# Side-chain substitutions in a minibinder against holo-[acyl-carrier-protein] synthase

The site on holo-[acyl-carrier-protein] synthase posed a problem of mixed chemistry. Its largely helical surface placed nonpolar side chains among arginines and acidic residues, so a binder had to cover the greasy patches without leaving polar groups buried and unpaired.

Target sequence: MSEILGLGHDVVDVDAFSQQWHEPSSTMRKLFSVRELRQCTMRAALKHDEEALHAAARWAGKESVIKAWSEAIADGTVPFTIDSVPWNEIEILDDSRGRPQVILGESLAQSLTRSIAARSPATWHISLSHDGSIASAVAILVHSSDH

Starting minibinder, 70 residues: LNLEEEVIVIRYQMKKAKSTEELLERLRYIGYDAELLDENRIIVRIDDRGRIVKYEVTKRGGKFTVERKN

The predicted pose of the binder on its target:
């Protein structure tokens, strides 16, 4: 039987995100892993658009992951402060079929497991979209007690 | 990423960079093992399934080109 533990949704204004992305002193790229940045570049190259668009969609994905995780924690004990979220360890990466997947760094994955306890194991489902100046993501954390 | 995809990424950065130093920074920022050879040349080393593949990026006439060296 499957149980939805949490759902997160986020939208990002791509124009505003892109402005910050291109500021000379910007540290926004540090919110992403190098694997994510390379995929953003590759998508921009193949689609003939901008890295910032693809980064904005993944940023919406990371925010959605945190929102879904927060909902799943019954007691509300978050393993991070807002300033300490390791955003680059919440990787949103395309698999070989081009579908986005949530991949958590090992320490972060262990924190997730502890925070949802008996409702482990859980899997992520994520979908990204963009149209015009809006990027959007939905993330769902699902517990499955298969037999 | 496979080698063809890595070259696509490198070429994108080549189009965006205005100088050899900027290109080096861009490549290193996204995790490539890149080194400045001189004011006009960068070597990029990529691990392809345990083998190091080398690409040389050269600036000539204000444009960058890339060539595999091994």
């Amino acid at each position: 039987m499957s149980e939805i533990l949490g759902l997160g949704h986020d939208v990002v204004d791509v124009d505003a995100f892109s402005q910050q992305w291109h500021e000379p002193s910007s540290t926004m790229r540090k919110l992403f892993s190098v694997r994510e940045l390379r995929q953003c570049t590759m998508r921009a190259a193949l689609k003939h658009d901008e890295e910032a668009l693809h980064a904005a969609a993944r940023w919406a994905g990371k925010e959605s992951v945190i929102k879904a995780w927060s909902e799943a924690i019954a007691d509300g004990t978050v393993p991070f402060t807002i300033d300490s979220v390791p955003w680059n360890e919440i990787e949103i990466l395309d698999d070989s079929r081009g579908r986005p997947q949530v991949i958590l760094g090992e320490s972060l994955a262990q924190s997730l497991t502890r925070s949802i306890a008996a409702r482990s194991p859980a899997t992520w489902h994520i979908s990204l979209s963009h149209d015009g100046s809006i990027a959007s993501a939905v993330a769902i954390l699902v517990h499955s007690s298969d037999h | 990423l496979n080698l063809e995809e890595e070259v696509i990424v490198i070429r994108y950065q080549m189009k965006k960079a205005k100088s050899t130093e900027e290109l080096l920074e861009r490549l290193r920022y996204i995790g490539y093992d890149a080194e400045l050879l001189d004011e006009n040349r960068i070597i990029v080393r990529i691990d392809d399934r345990g083998r190091i593949v080398k690409y040389e990026v050269t600036k000539r006439g204000g444009k960058f080109t890339v060539e595999r060296k091994n």

All structures were computed, and each change in binding reflects how a model rated the variant's predicted interface, not a measurement. Each trial modified the working design, meaning the best design up to that point. Substitutions always refer to the binder.

Trial 1. V9N, in helix 1, was predicted to diminish binding. The valine had rested against target T41 and M42, and the variant could not be placed reliably on the target. An amide is costlier to bury than valine, which may have mattered in this sequence context. The starting design was retained.

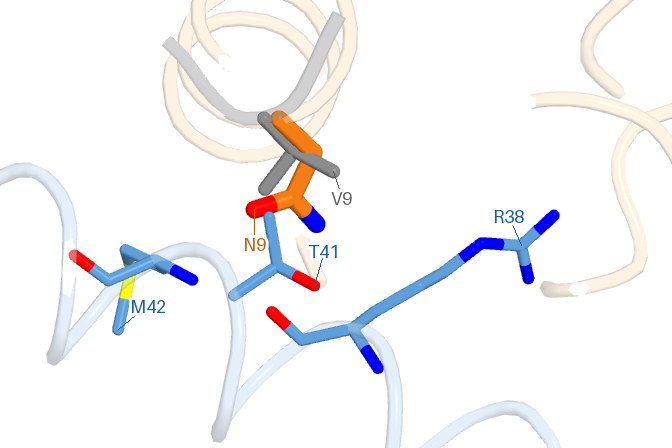
V9N beside target R38, T41 and M42, with the old side chain in gray, the new one in orange and target residues in blue. Dashes in these pictures mark polar contacts in a single prediction; a bond that most other predictions lack is treated as absent in the text.

Trial 2. Together, Q13E and K16E in helix 1 diminished predicted binding and were discarded. Binder Q13 had hydrogen-bonded to target T41 and E51, and binder K16 had formed a salt bridge with target E50. No dependable pose emerged, plausibly because two new carboxylates would face an already acidic patch.

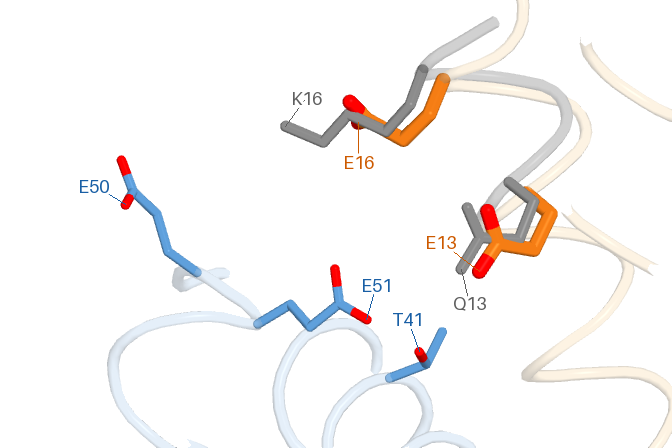
Q13E and K16E with target T41, E50 and E51.

Trial 3. Y12I and K16E in helix 1, with E21I in helix 2, were predicted to diminish binding. Binder Y12 had covered target T41, A44, A45 and E51, and K16 had paired with target E50, whereas E21 had no stable partner. The variant's placement was uncertain and it was dropped. Loss of the ring, the charge reversal or both could have been responsible.

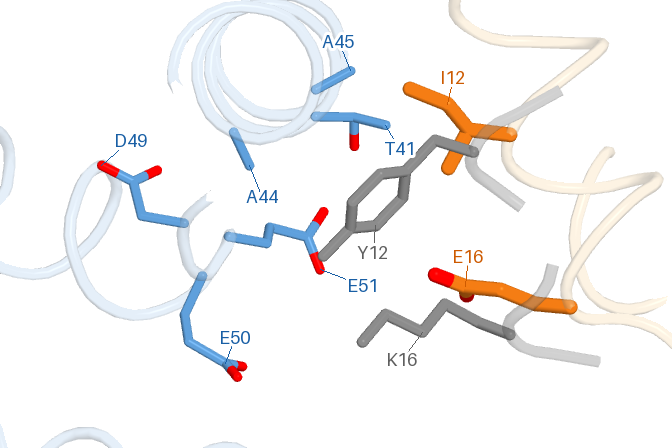
Y12I and K16E with target T41, A44, A45, D49, E50 and E51.

Trial 4. G31K, in the loop after helix 2, diminished computed binding and was set aside. The glycine backbone had hydrogen-bonded to target R38. Lysine can offer the same backbone bond, and without a trustworthy pose the contacts did not explain the loss.

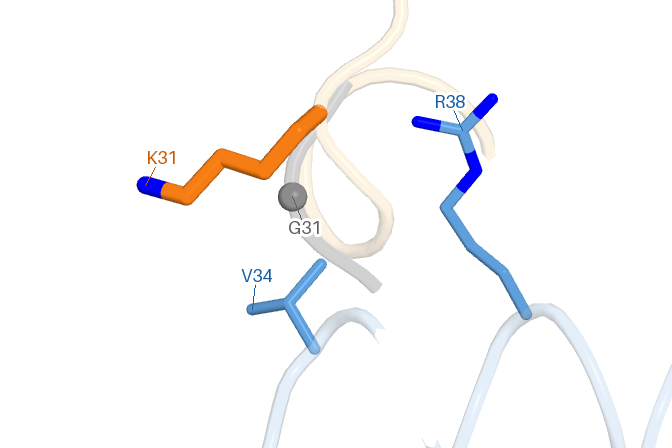
G31K with target V34 and R38.

Trial 5. E6D, in helix 1, left predicted binding essentially unchanged. The shorter acid lost the salt bridge to target R38, while binder I8 gained contact with target M42. Either the bridge contributed little or the new packing offset its loss. The starting design remained the working design.

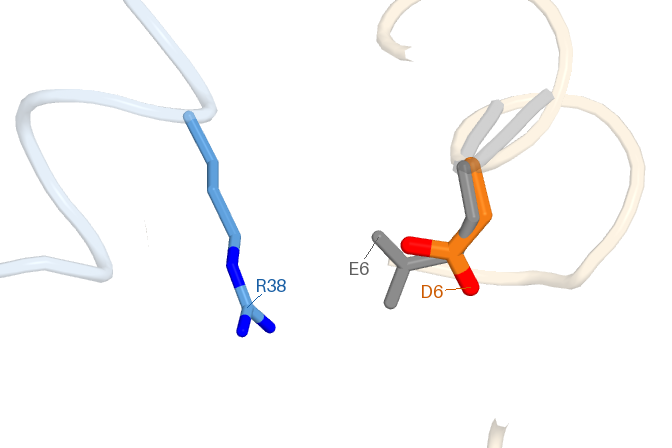
E6D with target R38.

Trial 6. Y29L, in helix 2, was predicted to boost binding. The tyrosine had lain against target R29, whereas leucine only grazed target R29, V34 and L37. Binder I8 replaced L1 against target M42, and binder I30 lost its packing against target R38. The smaller side chain may have let the helices settle differently, although the contacts gave no clear cause. Y29L was carried forward.

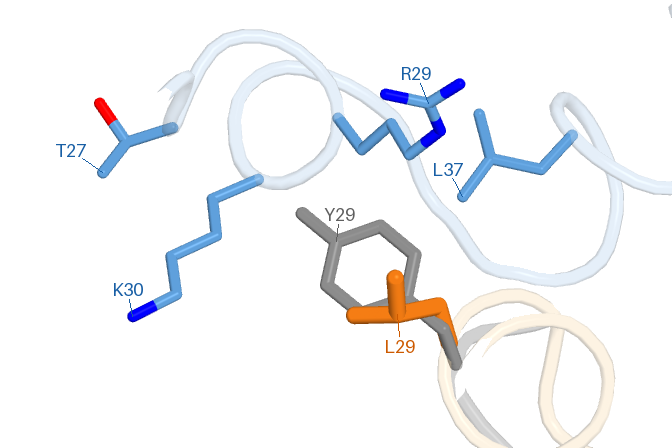
Y29L with target T27, R29, K30 and L37.

Trial 7. With G31D in the loop, modelled binding diminished. The glycine's backbone bond to target R38 could not be confirmed for aspartate, since the variant had no well-defined pose. An acid near that arginine was apparently not enough to help, and glycine was kept.

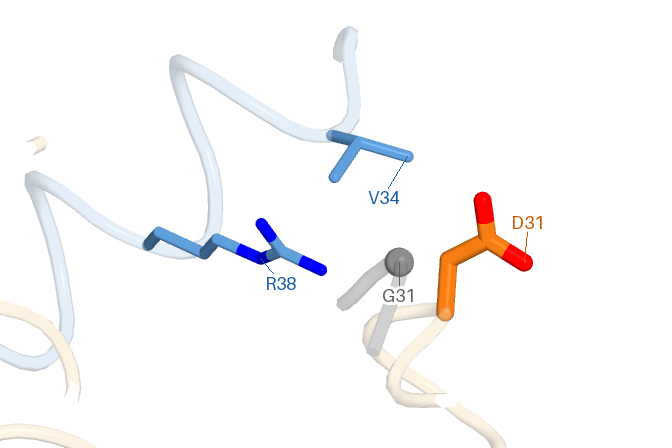
G31D with target V34 and R38.

Trial 8. E5K, E6H and Q13Y, all in helix 1, were predicted to diminish binding greatly. Binder E5 had leaned on target M42, E6 had brushed target R38, and Q13 had hydrogen-bonded to target T41 and E51. The variant lacked a reliable pose and was rejected. Added positive charge near the arginine or crowding by tyrosine might account for this, but the effects were not separated.

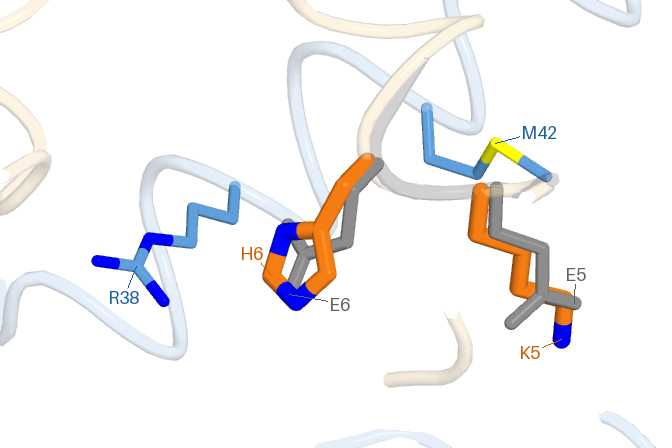
E5K and E6H with target R38 and M42, the variant superimposed on the earlier design's pose.

Trial 9. E6D and V9N in helix 1, combined with G31K in the loop, were predicted to boost binding greatly. Binder N9 kept the packing against target T41 and M42 and added hydrogen bonds to the backbone of target R38 and M42, which a valine side chain cannot make. Binder K31 preserved the backbone bond to target R38 and also lay against target V34, presumably through its methylene groups. Binder D6, like the glutamate before it, only brushed target R38. Elsewhere, binder L1 and I30 gained packing against target R38 and T41, respectively, while binder I8 left target M42 and Q13 lost its bond to target T41. All three substitutions entered the working design. None had helped singly in the starting design, so the gain seemed to depend on their combination, on the presence of Y29L, or on both.

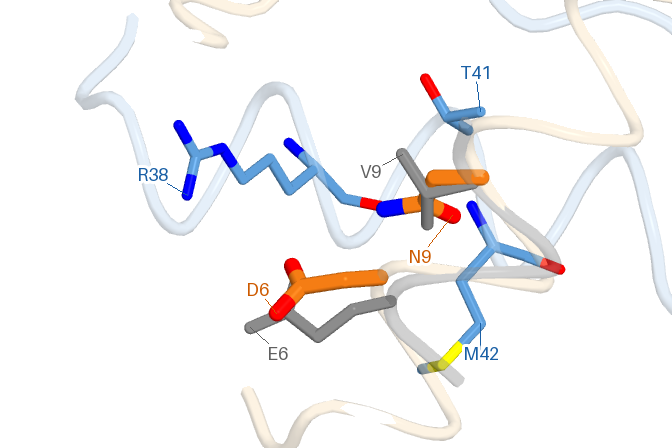
V9N and E6D with target R38, T41 and M42.

Trial 10. Y12S, in helix 1, sharply diminished predicted binding and was not kept. In the working design, the tyrosine spanned target T41, A44, A45 and E51 and hydrogen-bonded to the backbone of target D49. Serine, which yielded no dependable pose, was probably too small either to cover that surface or to reach the backbone.

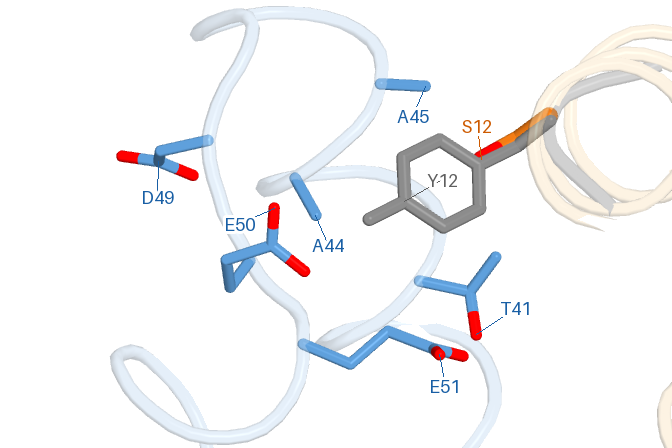
Y12S, overlaid on the earlier design's pose, with target T41, A44, A45, D49, E50 and E51.

Trial 11. I30V, in helix 2, was predicted to diminish binding greatly. Valine retained the backbone hydrogen bond to target R38 but lost the isoleucine's packing against target L37 and T41. Renewed contact between binder I8 and target M42 did not compensate. The reach of a single extra carbon thus appeared important, and isoleucine stayed.

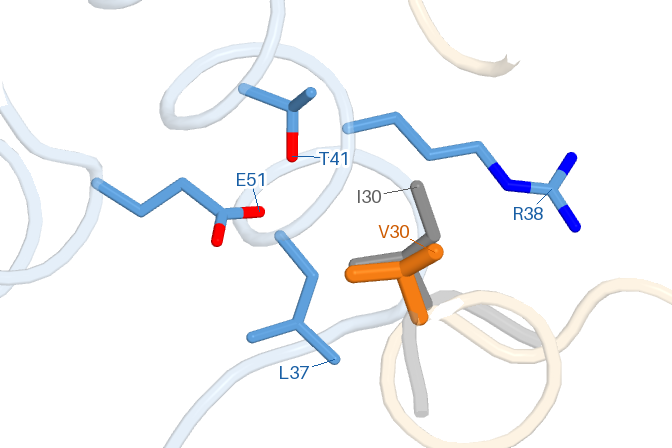
I30V with target L37, R38, T41 and E51.

Trial 12. The helix 1 pair E5R and Q13M greatly diminished computed binding and was discarded. Binder E5 had contacted target M42 and Q13 had hydrogen-bonded to target E51, but the new residues could not be located with confidence. Methionine cannot donate that bond and arginine reverses a charge, so either might have contributed.

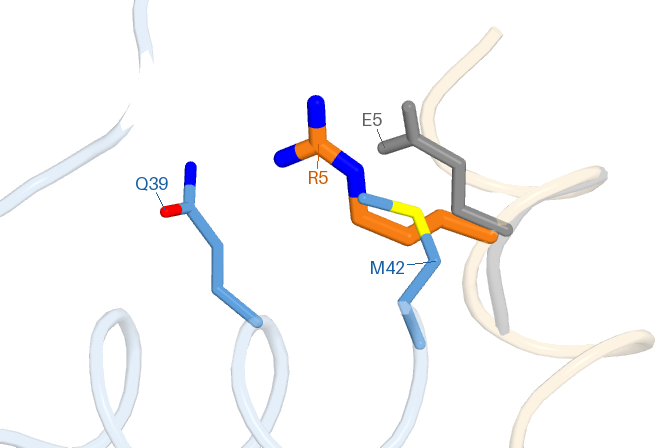
E5R with target Q39 and M42, the variant placed on the earlier design's pose.

Trial 13. R51K in strand 3 and K69L in a loop near the C-terminus were predicted to boost binding. Neither position touched the target consistently before or after, so the contacts left the gain unexplained. Both substitutions joined the working design.

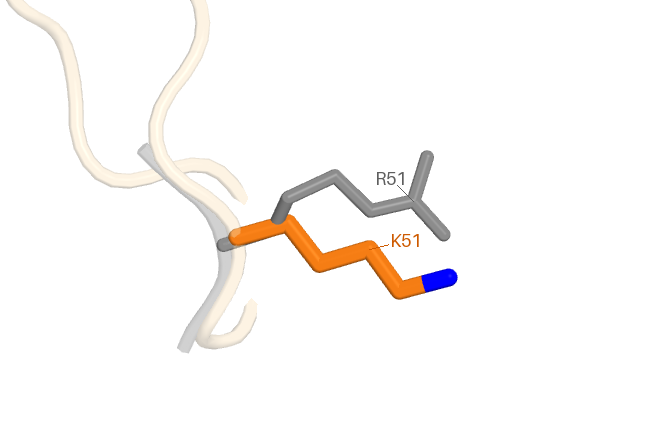
R51K, with no target residue near enough to be drawn.

Trial 14. When R26E and L29I were introduced into helix 2, predicted binding diminished steeply. Binder R26 had marginal contact with target E51, and binder L29 by then sat against target R29. The variant had no reliable placement and was dropped. Repulsion from target E51 and a poor fit of β-branched isoleucine in the helix were both possible causes.

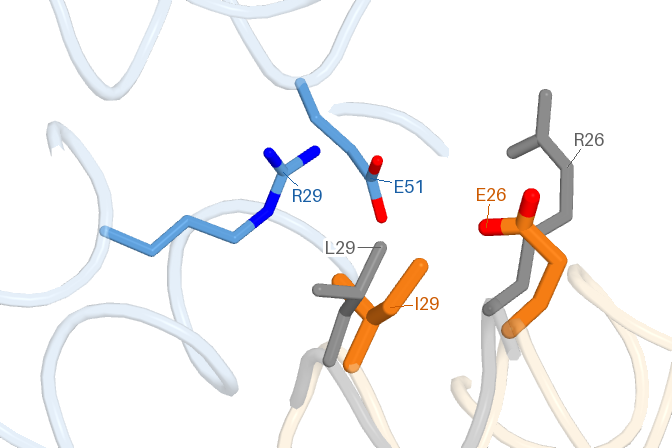
L29I and R26E with target R29 and E51.

Trial 15. Y12H in helix 1 and I30V in helix 2 were predicted to diminish binding greatly and were rejected. They shrank both the ring covering target T41, A44, A45 and E51 and the side chain reaching target L37 and T41, and the resulting pose was uncertain. Because I30V alone had caused a large loss, the histidine's share could not be judged.

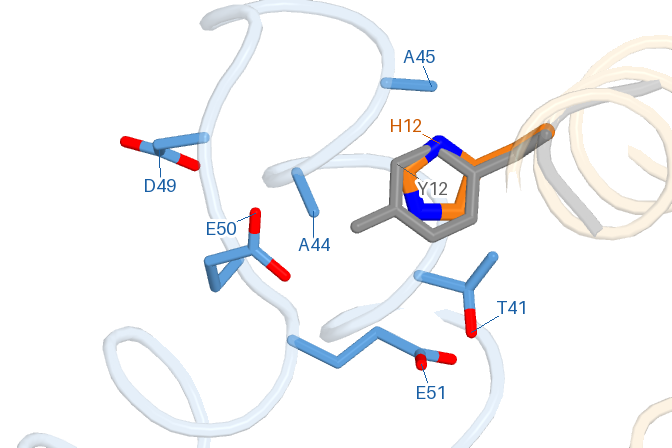
Y12H, superimposed on the earlier design's pose, with target T41, A44, A45, D49, E50 and E51.

Trial 16. N9M, in helix 1, greatly diminished modelled binding. Asparagine had both packed against target T41 and M42 and bonded to the backbone of target R38 and M42, whereas methionine gave no trustworthy pose. In this context, a compact hydrogen-bonding group seemed to suit the position better than a longer nonpolar one. Asparagine was retained.

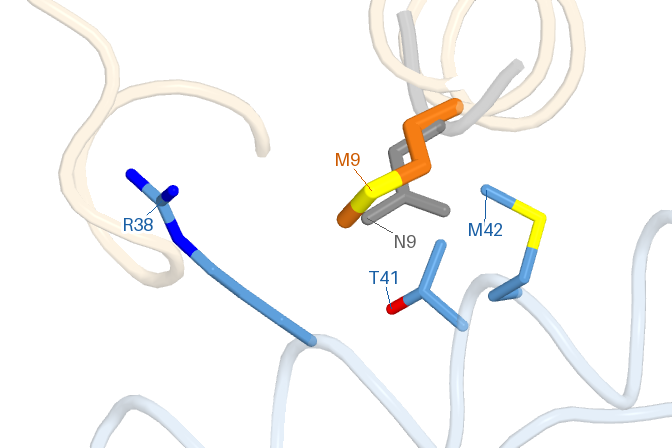
N9M with target R38, T41 and M42.

Trial 17. E5N and Y12H, both in helix 1, were predicted to diminish binding sharply and were not adopted. Binder E5 had rested on target M42, while Y12 had covered the patch around target A44 and A45 and bonded to the backbone of target D49. The variant could not be positioned reliably. Histidine's shorter reach would fit the other losses at position 12, although E5N may also have contributed.

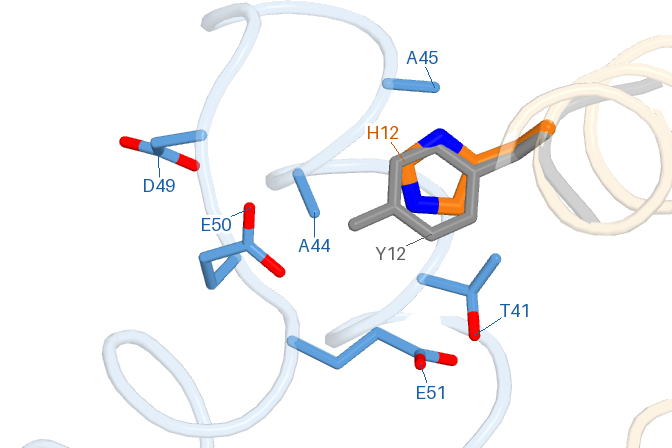
Y12H with target T41, A44, A45, D49, E50 and E51, the variant overlaid on the earlier design's pose.

The best design came from trial 13 and carried E6D, V9N, Y29L, G31K, R51K and K69L. Its interface was modelled with confidence, and it was predicted to bind far better than the starting design.

Final sequence: LNLEEDVINIRYQMKKAKSTEELLERLRLIKYDAELLDENRIIVRIDDRGKIVKYEVTKRGGKFTVERLN

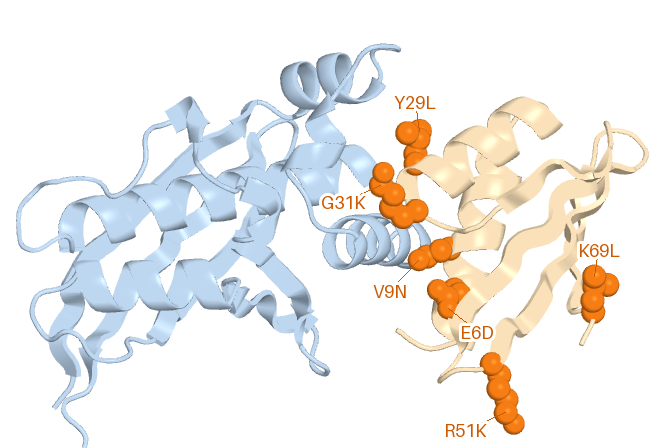
The whole final complex, with the target in pale blue, the binder in pale orange and side chains that differ from the start as orange spheres.

The predictions favored an interface carried by helix 1, the end of helix 2 and the following loop. Single substitutions gave the clearest support to three binder residues: a large aromatic Y12 over target T41, A44 and A45, able to reach the D49 backbone; a nonpolar I30 long enough to meet target L37 and T41; and a compact amide, N9, bonded to the target backbone at R38 and M42. Binder N9 and K31, the latter lying against target V34, were favored in the company of D6 and L29, but neither was favored alone in the starting design. Leucine was preferred to tyrosine at binder position 29.

With less certainty, because these positions changed only in combinations, the predictions favored keeping binder E5 against target M42, a hydrogen-bond donor at position 13 for target E51, and a positive charge at position 16 for target E50. They disfavored smaller side chains at positions 12 and 30, methionine at 9, aspartate at 31, and combinations that placed a basic residue at 5 or acids at 13, 16 or 26, facing the target's acidic patch.